# Designing a Minibinder Against an Amphibian C-Factor-Like Protein

The target is a C-factor-like protein from Amphibia. The binding site poses a mixed chemical problem: greasy aromatic surface lies beside charged side chains of both signs and stretches of exposed backbone. A binder needs nonpolar groups for the first, matched charges for the second and hydrogen-bonding partners for the third, all on one small scaffold. Here that scaffold is a 65-residue, three-helix minibinder.

The structures and the outcomes alike are computed by a prediction model; no experiment has tested them.

Target sequence: MAPQRILITGCNRGIGLELVHQLLQQPNPPKQIFATCRNPNSPQNQKLNELAAQNPSVVVIKLEATNSNSIQEAKKEVEKHLHGAGLNVLINNAGIMSDSRPESADSEDFLNVYNTNVVGPLLITKAFLPFLKKAAKENPDKPLGCGKSALINVSTLLGSIEKTPETFFSFPVLSYRCSKAALNMLTRCQSLEFQKDGILCTALHPGWVQTDLGGPHAPLTVDQSVKGIIKVLGNLSENHAGILVDWEGNIIPW

Starting binder sequence: SEEELRRLAREAFREFIAAFARFMRNGGDDDRERASAAWEHFSYLYEQQPAEEKQEYLEELQDFF

Computed backbone of the complex, before any changes:
């Protein structure tokens, strides 16, 4: 089920920007897409601003994910545009990465990555939770999913504890792995807590698997990943509550 | 030369992405080892890049990981 009203964090580039672009191309696009960025007036936000200028359904929202005042201002701005309606989908996509290993890890870097990738989603979800609950109440007869009310935390395969022996030496990124493992746990806890409210909570690995189109040496593209993500979002159900799924709908173990 | 190191880093980055994607598709020990070696090579060159270029690589990696 396609959402009527969706908020996506971190939309100035990458996955977030492409999500906005491809949601607008859907047969039944959302009525409102709240696309957040840290600095709406910066050159790095030009592509998002152009999309919003061409598409009235796209509302650019200033949001700094770890700043409580910024989150409250974003909540107020979104509330004005909702006109009393609920928010069907929240996608916590904003995040950061650093290169680190156990032997050389820097405490400040570790905490900074954790703050952005875990505390940010926590605080943003807390602020927008009333609107997610309202969307669920507005759609009592709809099944769990993005047409009703859903919280999506963009995570990674690298946060899977079970999969870590398989991938660690090929891409260590300790701080990022730990933060995304914590985000997977947060998603699990949010799912259990919000089950009674009709809110589906799922962690999503955006992925990068090349298709056969470009052969084994073709670069991965953001648009290919997002195409899969949108298909997965449309198919989310109670079977996906509290778990990590990839862009193809496969379940990734914790 | 700084320009030569930039080109080598970008090439190593592309090789790492391709090797990791191949490993994730095939799952074998040989592909895992190639991906690990490609990461070490890229990481060595990455550490020699200016802060702005390091940030760009991390953002590109985030799109896929």
């Amino acid at each position: 089920m396609a959402p009527q009203r969706i908020l996506i964090t971190g939309c100035n580039r990458g996955i977030g920007l492409e999500l906005v672009h491809q949601l607008l191309q859907q047969p039944n696009p959302p009525k409102q897409i709240f696309a957040t960025c840290r600095n709406p007036n910066s050159p790095q936000n030009q592509k998002l601003n152009e999309l919003a200028a061409q598409n009235p359904s796209v509302v650019v929202i200033k949001l700094e994910a770890t700043n409580s005042n910024s989150i409250q201002e974003a909540k107020k701005e979104v509330e004005k545009h909702l006109h009393g309606a609920g928010l069907n989908v929240l996608i916590n996509n904003a995040g950061i990465m650093s290169d680190s290993r156990p032997e050389s890890a820097d405490s400040e870097d570790f905490l900074n990555v954790y703050n952005t990738n875990v505390v940010g989603p926590l605080l943003i979800t807390k602020a927008f939770l009333p609107f997610l609950k309202k969307a669920a109440k507005e759609n009592p007869d709809k099944p769990l999913g993005c047409g009703k009310s859903a919280l999506i935390n963009v995570s990674t395969l690298l946060g899977s504890i079970e999969k870590t022996p398989e991938t660690f030496f090929s891409f260590p990124v300790l701080s990022y792995r730990c933060s995304k493992a914590a985000l997977n746990m947060l998603t699990r806890c949010q799912s259990l807590e919000f089950q009674k409210d009709g809110i589906l909570c799922t962690a999503l690995h955006p992925g990068w698997v090349q298709t056969d189109l470009g052969g084994p040496h073709a670069p991965l593209t953001v648009d290919q990943s997002v195409k899969g993500i949108i298909k997965v979002l449309g198919n989310l159900s109670e079977n996906h509550a509290g778990i990590l799924v990839d862009w193809e709908g496969n379940i990734i173990p914790w | 030369s700084e320009e030569e190191l930039r080109r080598l880093a970008r090439e190593a980055f592309r090789e790492f992405i391709a090797a990791f994607a191949r490993f994730m598709r095939n799952g074998g020990d040989d592909d895992r080892e190639r991906a690990s070696a490609a990461w070490e090579h890229f990481s060595y060159l990455y550490e020699q890049q200016p802060a702005e270029e390091k940030q760009e690589y991390l953002e590109e990696l985030q799109d896929f990981f």

In the starting model, helix 1 of the binder lies along the target's Phe171 and Trp208, helix 2 faces Asp99, Arg101 and Ser170, and helix 3 runs past Arg13 and Met97. Each mutant below is compared with the parent, meaning the best design so far.

## Phe20→Tyr

Phe20 sits on binder helix 1, against the target's Thr167, Ser170 and Trp208. The edit keeps the ring and adds a hydroxyl.

The prediction for this mutant is a loss, so the parent stays. The model doesn't place Tyr20 with confidence, so no new contact can be read. A likely reason is that the added polar group suits this largely buried, aromatic contact poorly.

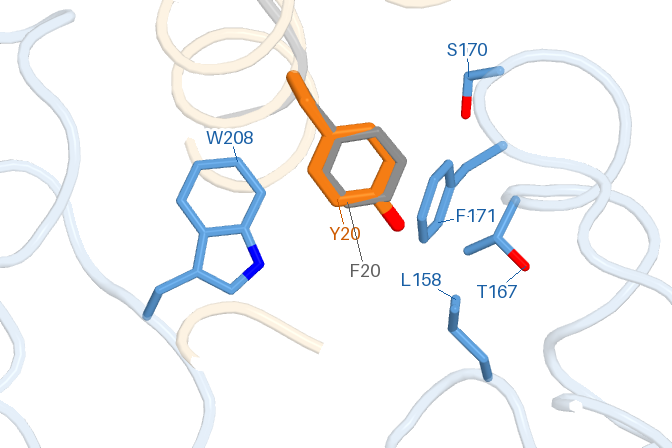
Close-up of Phe20→Tyr, with the old side chain gray, the new one orange and the target's Leu158, Thr167, Ser170, Phe171 and Trp208 blue. In every panel, a dashed line is a polar contact in that particular model; some don't hold up in repeat predictions, and the text doesn't count them.

## Phe65→Tyr

Phe65 is the binder's last residue. Its ring lies against target residues Leu158, Phe171 and Trp208, while its backbone hydrogen-bonds to Thr156 and Tyr176. The edit again adds a hydroxyl to a phenylalanine.

With Tyr65 installed, the binder is predicted to be inferior to the parent, which is kept. The new side chain has no reliable position in the model. The inference is similar: a hydroxyl is a poor match for nonpolar surroundings.

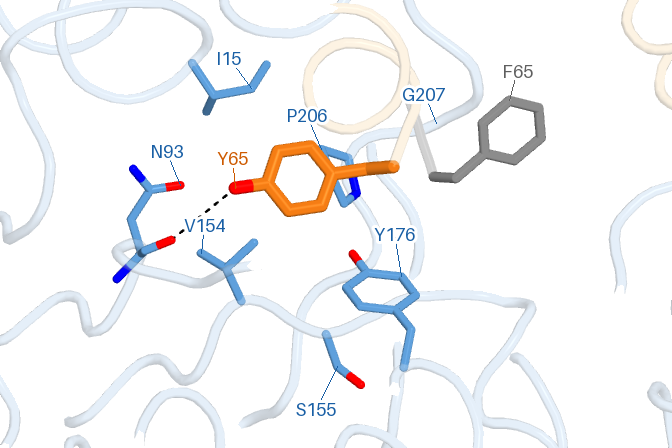
Close-up of Phe65→Tyr with target residues including Ile15, Asn93, Tyr176 and Pro206.

## Phe23→Ile with Tyr46→Arg

Two edits come together. Phe23, on helix 1, rests against the target's Glu166. Tyr46, on helix 2, only grazes Asp99.

Measured against the parent, the pair is expected to leave affinity about where it was, and it is not carried forward. Ile23 makes only slight contact with Glu166 and Ser170, whereas Arg46 forms a salt bridge with Asp99. Opposite charges explain that bridge, but Trp39 loses Ser170 and Leu58 loses Met97. Gains and losses may offset each other; the pair can't show how much each edit contributes.

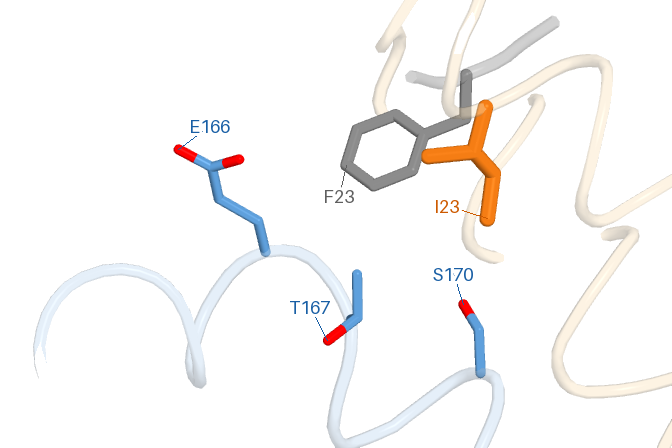
Close-up of Phe23→Ile beside the target's Glu166, Thr167 and Ser170.

## Phe20→Leu with Phe65→Tyr

This mutant returns to two positions already described. Phe20 touches the target's Thr167, Ser170 and Trp208; Phe65 covers Leu158, Phe171 and Trp208. Leucine keeps position 20 nonpolar but removes its ring.

Predicted affinity falls relative to the parent, which remains in place. Neither new side chain is positioned confidently. Tyr65 is also predicted to be unfavorable alone, so it may account for the drop, and Leu20 can't be judged separately.

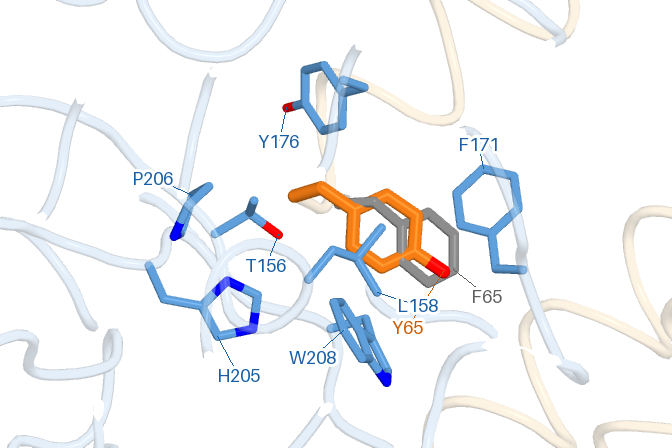
Close-up of Phe65→Tyr, here paired with Phe20→Leu, with the target's Thr156, Leu158, Phe171, Tyr176 and Trp208.

## Ser36→Ile

Ser36 is on helix 2, where its side chain hydrogen-bonds to the backbone of the target's Phe169. Isoleucine gives up that bond for a larger, nonpolar side chain.

The prediction here is a gain, and Ile36 joins the parent. It now lies against Phe169 and Ser170, and Met24 picks up Thr167. The cost is a backbone hydrogen bond from Arg32 to Ser170 and a salt bridge from Glu40 to Arg101. Added nonpolar contact with Phe169 probably outweighs these losses.

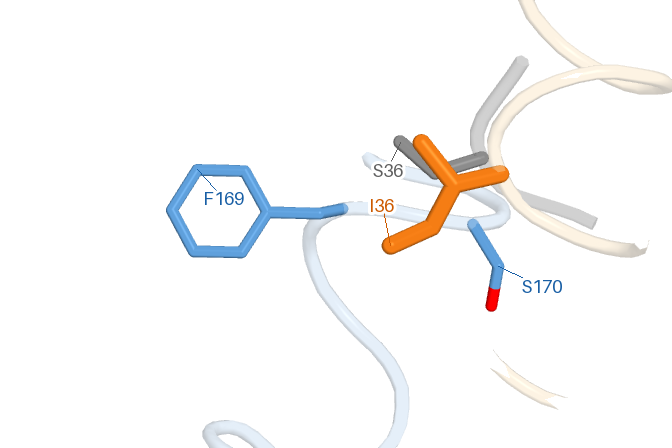
Close-up of Ser36→Ile against the target's Phe169 and Ser170.

## Arg25→Phe with Glu59→Lys

Arg25, at the end of helix 1, lies against the target's Gln210. Glu59, on helix 3, sits against Arg13 and also hydrogen-bonds to it through its backbone. The second edit reverses a charge.

With both edits installed, the binder is predicted to be far inferior, and the parent is unchanged. Phe25 moves to His217. Lys59 still touches Arg13 but loses the backbone hydrogen bond. Placing positive beside positive is a plausible source of the trouble, though the pair doesn't isolate it.

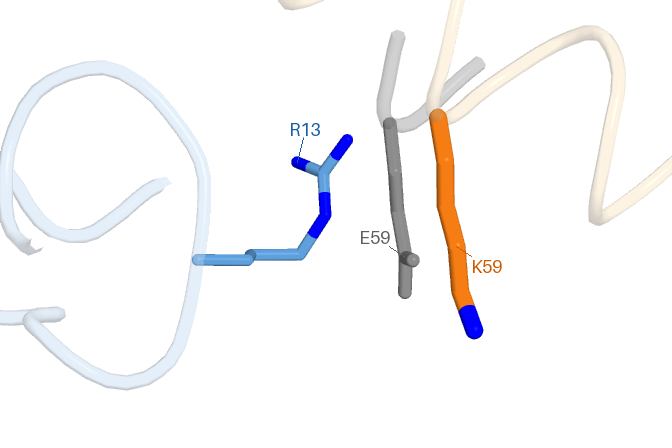
Close-up of Glu59→Lys next to the target's Arg13.

## Trp39→Tyr with Glu60→Gln

Trp39, on helix 2, covers the target's Ser170, Phe171 and Pro172. Glu60, on helix 3, comes only marginally near Arg13. One edit trades a large ring for a smaller one with a hydroxyl; the other removes a negative charge.

Against the parent, the pair is predicted to raise affinity, and both edits are carried forward. Tyr39 keeps all three contacts, adds Arg101 and hydrogen-bonds to Asp99. Gln60 hydrogen-bonds to Thr211 and to the backbone of Asp212 and Leu213. The new polar contacts likely help, but the credit can't be divided between the edits.

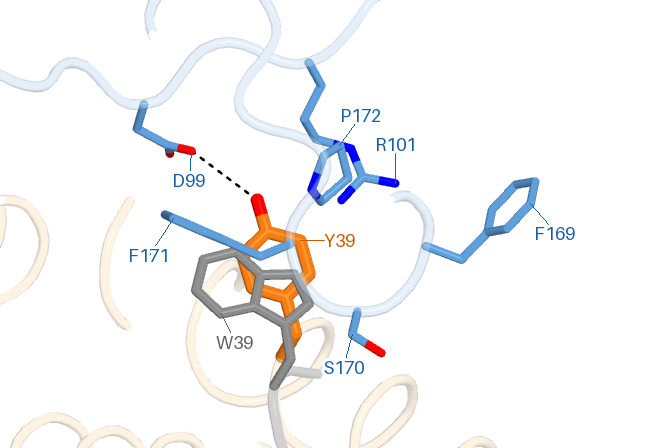
Close-up of Trp39→Tyr with the target's Asp99, Arg101, Phe169, Ser170, Phe171 and Pro172.

## Leu61→Trp

Leu61 faces the target from helix 3, tucked against Met97 and Phe171. Tryptophan stays largely nonpolar but is much bulkier.

Affinity is predicted to decrease sharply relative to the parent, so Leu61 is retained. Trp61 keeps both contacts and reaches Asp99 as well, yet Phe20 loses Thr167 and Leu58 loses Met97. The larger side chain may be disturbing its neighbors, since its own contacts don't explain the result.

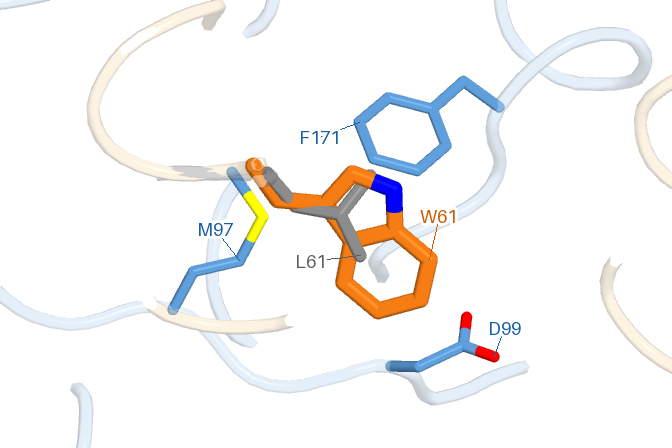
Close-up of Leu61→Trp with the target's Met97, Asp99 and Phe171.

## Ser43→Met with Gln62→His

Ser43, on helix 2, scarcely meets the target's Asp99. Gln62, on helix 3, hydrogen-bonds to Arg13 and lies along Gly95, Ile96 and Met97.

The verdict for the pair is a predicted gain, and both edits enter the parent. Met43 makes only light contact with Asp99 and Arg101. His62 gives up the bond to Arg13, keeps the other three contacts and adds Tyr176. Nearby, the hydrogen bond to Asp99 passes from Tyr39 to Tyr46. An aromatic ring beside Tyr176 may help, but neither edit is tested alone.

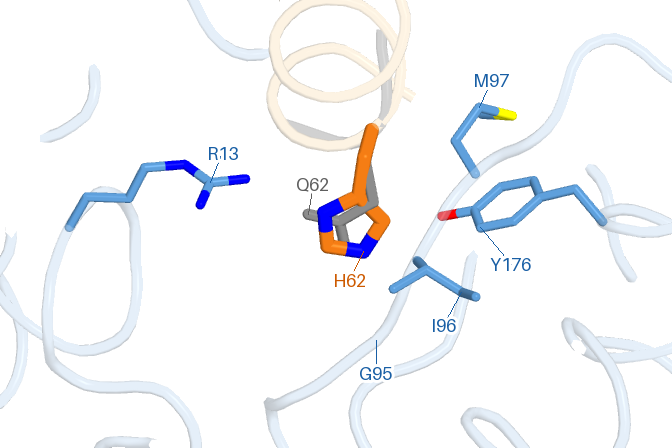
Close-up of Gln62→His with the target's Arg13, Gly95, Ile96, Met97 and Tyr176.

## Arg14→Asp with Tyr44→Ala

Arg14, on helix 1, lies against the target's Gly214. Tyr44, on helix 2, has no steady contact with the target. The first edit shortens a side chain and reverses its charge; the second removes a ring.

This mutant is predicted to be an inferior binder, and the parent stands. Asp14 no longer holds any steady contact, and Arg10 and Phe13 also lose Leu213. The shorter side chain plausibly gives up useful contact, although Ala44 could contribute in ways the interface doesn't show.

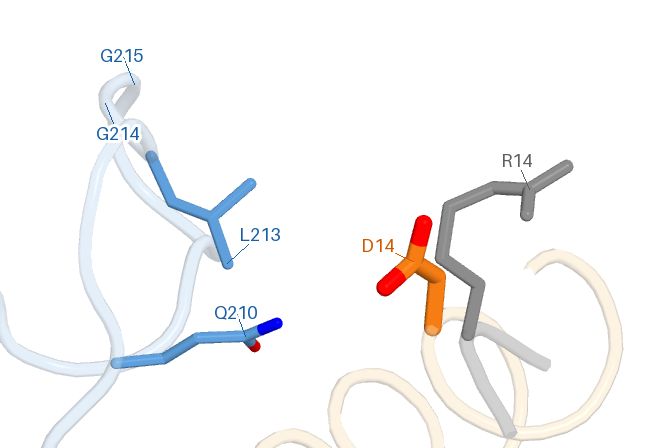
Close-up of Arg14→Asp with the target's Gln210, Leu213, Gly214 and Gly215.

## Ile17→Trp with Glu47→Gln

Ile17, on helix 1, rests against the target's Gly214. Glu47, on helix 2, places its negative charge close to that of Asp99.

Relative to the parent, the pair is predicted to lower affinity by a large margin, and neither edit is kept. Trp17 spreads over Gln210, Thr211, Gly214 and Ala218, while Gln47 hydrogen-bonds to Asp99. These local gains don't explain the result. Tryptophan's bulk is one possible cause, since Arg10 loses Leu213 and Tyr39 loses Arg101.

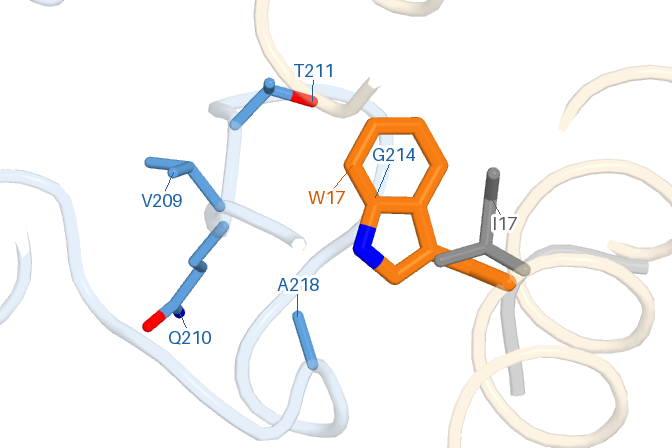
Close-up of Ile17→Trp with the target's Val209, Gln210, Thr211, Gly214 and Ala218.

## Arg14→Asp

Here the helix 1 edit appears alone. In the parent, Arg14 again lies against the target's Gly214.

Predicted affinity decreases relative to the parent, which is retained. Asp14 has no steady contact, and once more Arg10 and Phe13 lose Leu213, with Phe13 losing Gly214 too. Phe64 gains Pro219, apparently too little to compensate. The single edit is therefore enough to give a predicted loss, consistent with aspartate being too short to replace arginine's contact.

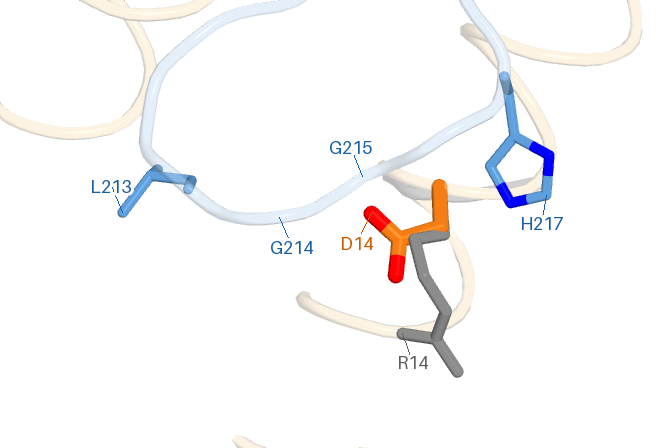
Close-up of Arg14→Asp, tested alone, with the target's Leu213, Gly214, Gly215 and His217.

## Leu58→Glu with Phe64→Leu

Both residues are on helix 3. Leu58 touches the target's Met97, Ser98 and Asp99. Phe64 covers Trp208, Val209 and Ala218, and its backbone hydrogen-bonds with that of Val209.

The prediction is a large loss, and the parent is unchanged. Glu58 stays near Met97 and Ser98 and gains a backbone hydrogen bond with Met97. Leu64 retains only faint contact with the Trp208 region and loses its bond to Val209. Losing an aromatic ring and adding a negative charge near Asp99 could both hurt; their shares are unknown.

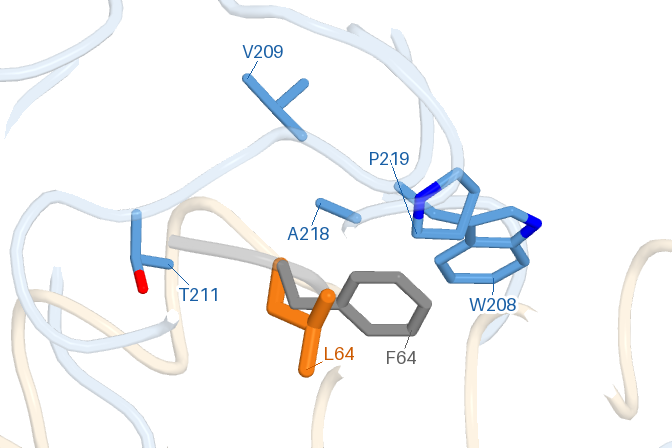
Close-up of Phe64→Leu with the target's Trp208, Val209, Thr211, Ala218 and Pro219.

## Phe65→Leu

Phe65 now lies against the target's Met97, Leu158, Phe171 and Trp208, with a backbone hydrogen bond to Thr156. Leucine is nonpolar too, but smaller and without a ring.

With Leu65 installed, the binder is predicted to be inferior, so Phe65 stays. Leu65 keeps the four side-chain contacts and adds Tyr176, but the bond to Thr156 disappears. The loss of aromatic surface beside Phe171 and Trp208 is a reasonable, unproven explanation.

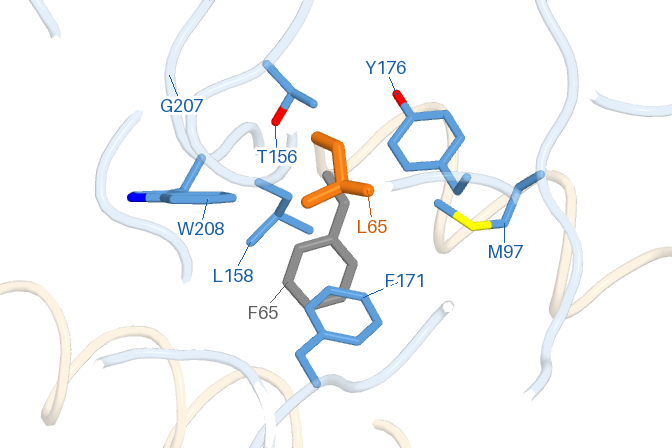
Close-up of Phe65→Leu with the target's Met97, Thr156, Leu158, Phe171, Tyr176 and Trp208.

## Ala21→Val with Met43→Ser

Ala21, on helix 1, touches the target's Pro219. Met43, on helix 2, lies lightly near Asp99 and Arg101; this edit restores the starting serine.

Against the parent, the pair is predicted to lower affinity, and it is set aside. Val21 adds His217 to its contact with Pro219, and Ser43 hydrogen-bonds to Arg101. Elsewhere, Arg14 loses Gly214 and Ile36 loses Ser170. The contacts don't settle which edit is responsible.

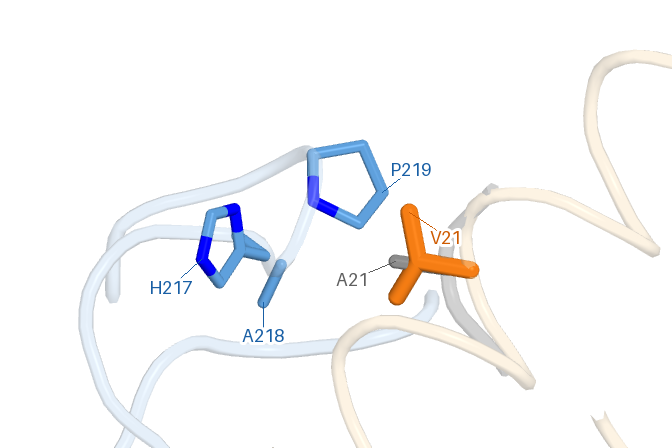
Close-up of Ala21→Val with the target's His217, Ala218 and Pro219.

## Leu61→Gln

Leu61 still sits between the target's Met97 and Phe171. Glutamine is polar where leucine is greasy.

Affinity is predicted to fall sharply relative to the parent, which keeps Leu61. Gln61 hydrogen-bonds to the backbone of Met97 and still touches that residue, but loses Phe171. The whole binder also shifts in the model, and Phe20 leaves Trp208. A polar side chain is probably a poor substitute at this nonpolar contact.

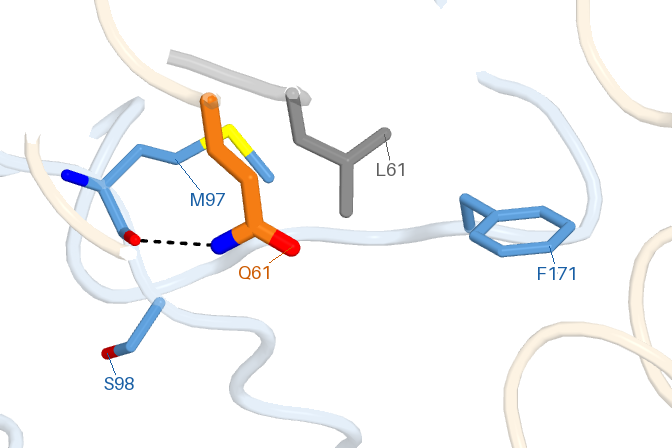
Close-up of Leu61→Gln with the target's Met97, Ser98 and Phe171.

## The final design

The overall best design is the parent carrying Ser36→Ile, Trp39→Tyr, Ser43→Met, Glu60→Gln and Gln62→His. It is predicted to be far better than the starting binder.

Final binder sequence: SEEELRRLAREAFREFIAAFARFMRNGGDDDRERAIAAYEHFMYLYEQQPAEEKQEYLEQLHDFF

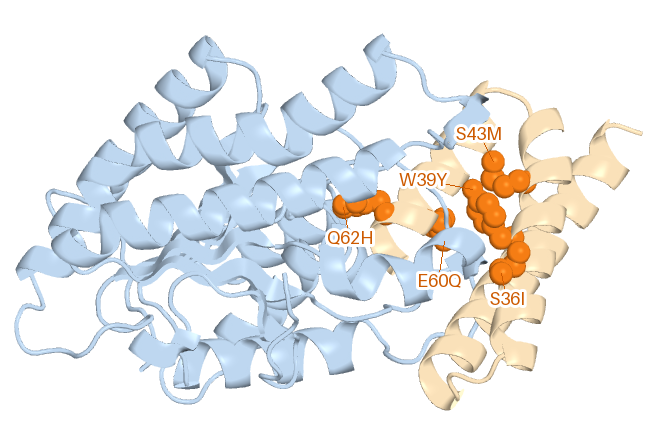
The whole final complex, with the target pale blue, the binder pale orange and the side chains that differ from the start shown as orange spheres.

## What this target wants from a binder

The predictions favor a nonpolar core that fits closely around the target's Phe171, Trp208 and Met97. Phenylalanine is the best choice tried at binder position 65: both tyrosine and leucine are predicted to be worse. Position 20 also favors phenylalanine over tyrosine, while leucine there remains unresolved. Position 61 wants leucine, since both a bulkier tryptophan and a polar glutamine bring large predicted losses. Keeping Leu58 and Phe64 is prudent, though their edits were tested only together.

On helix 2, a nonpolar isoleucine at position 36 suits Phe169. Tyrosine at 39 can combine ring contact with polar reach toward Asp99, and glutamine at 60 can engage Thr211 and the nearby backbone; the support for these two is shared. So is the support for Met43 and His62.

At the edge of the site, Arg14 is worth keeping, since aspartate is predicted to be worse even alone. Lysine at 59, facing Arg13, and tryptophan at 17 are best treated with caution, because each belongs to a pair with a large predicted loss. The broader lesson is that extra contacts at one residue don't guarantee a better binder: the predictions favor side chains that suit their surroundings and leave neighboring contacts intact.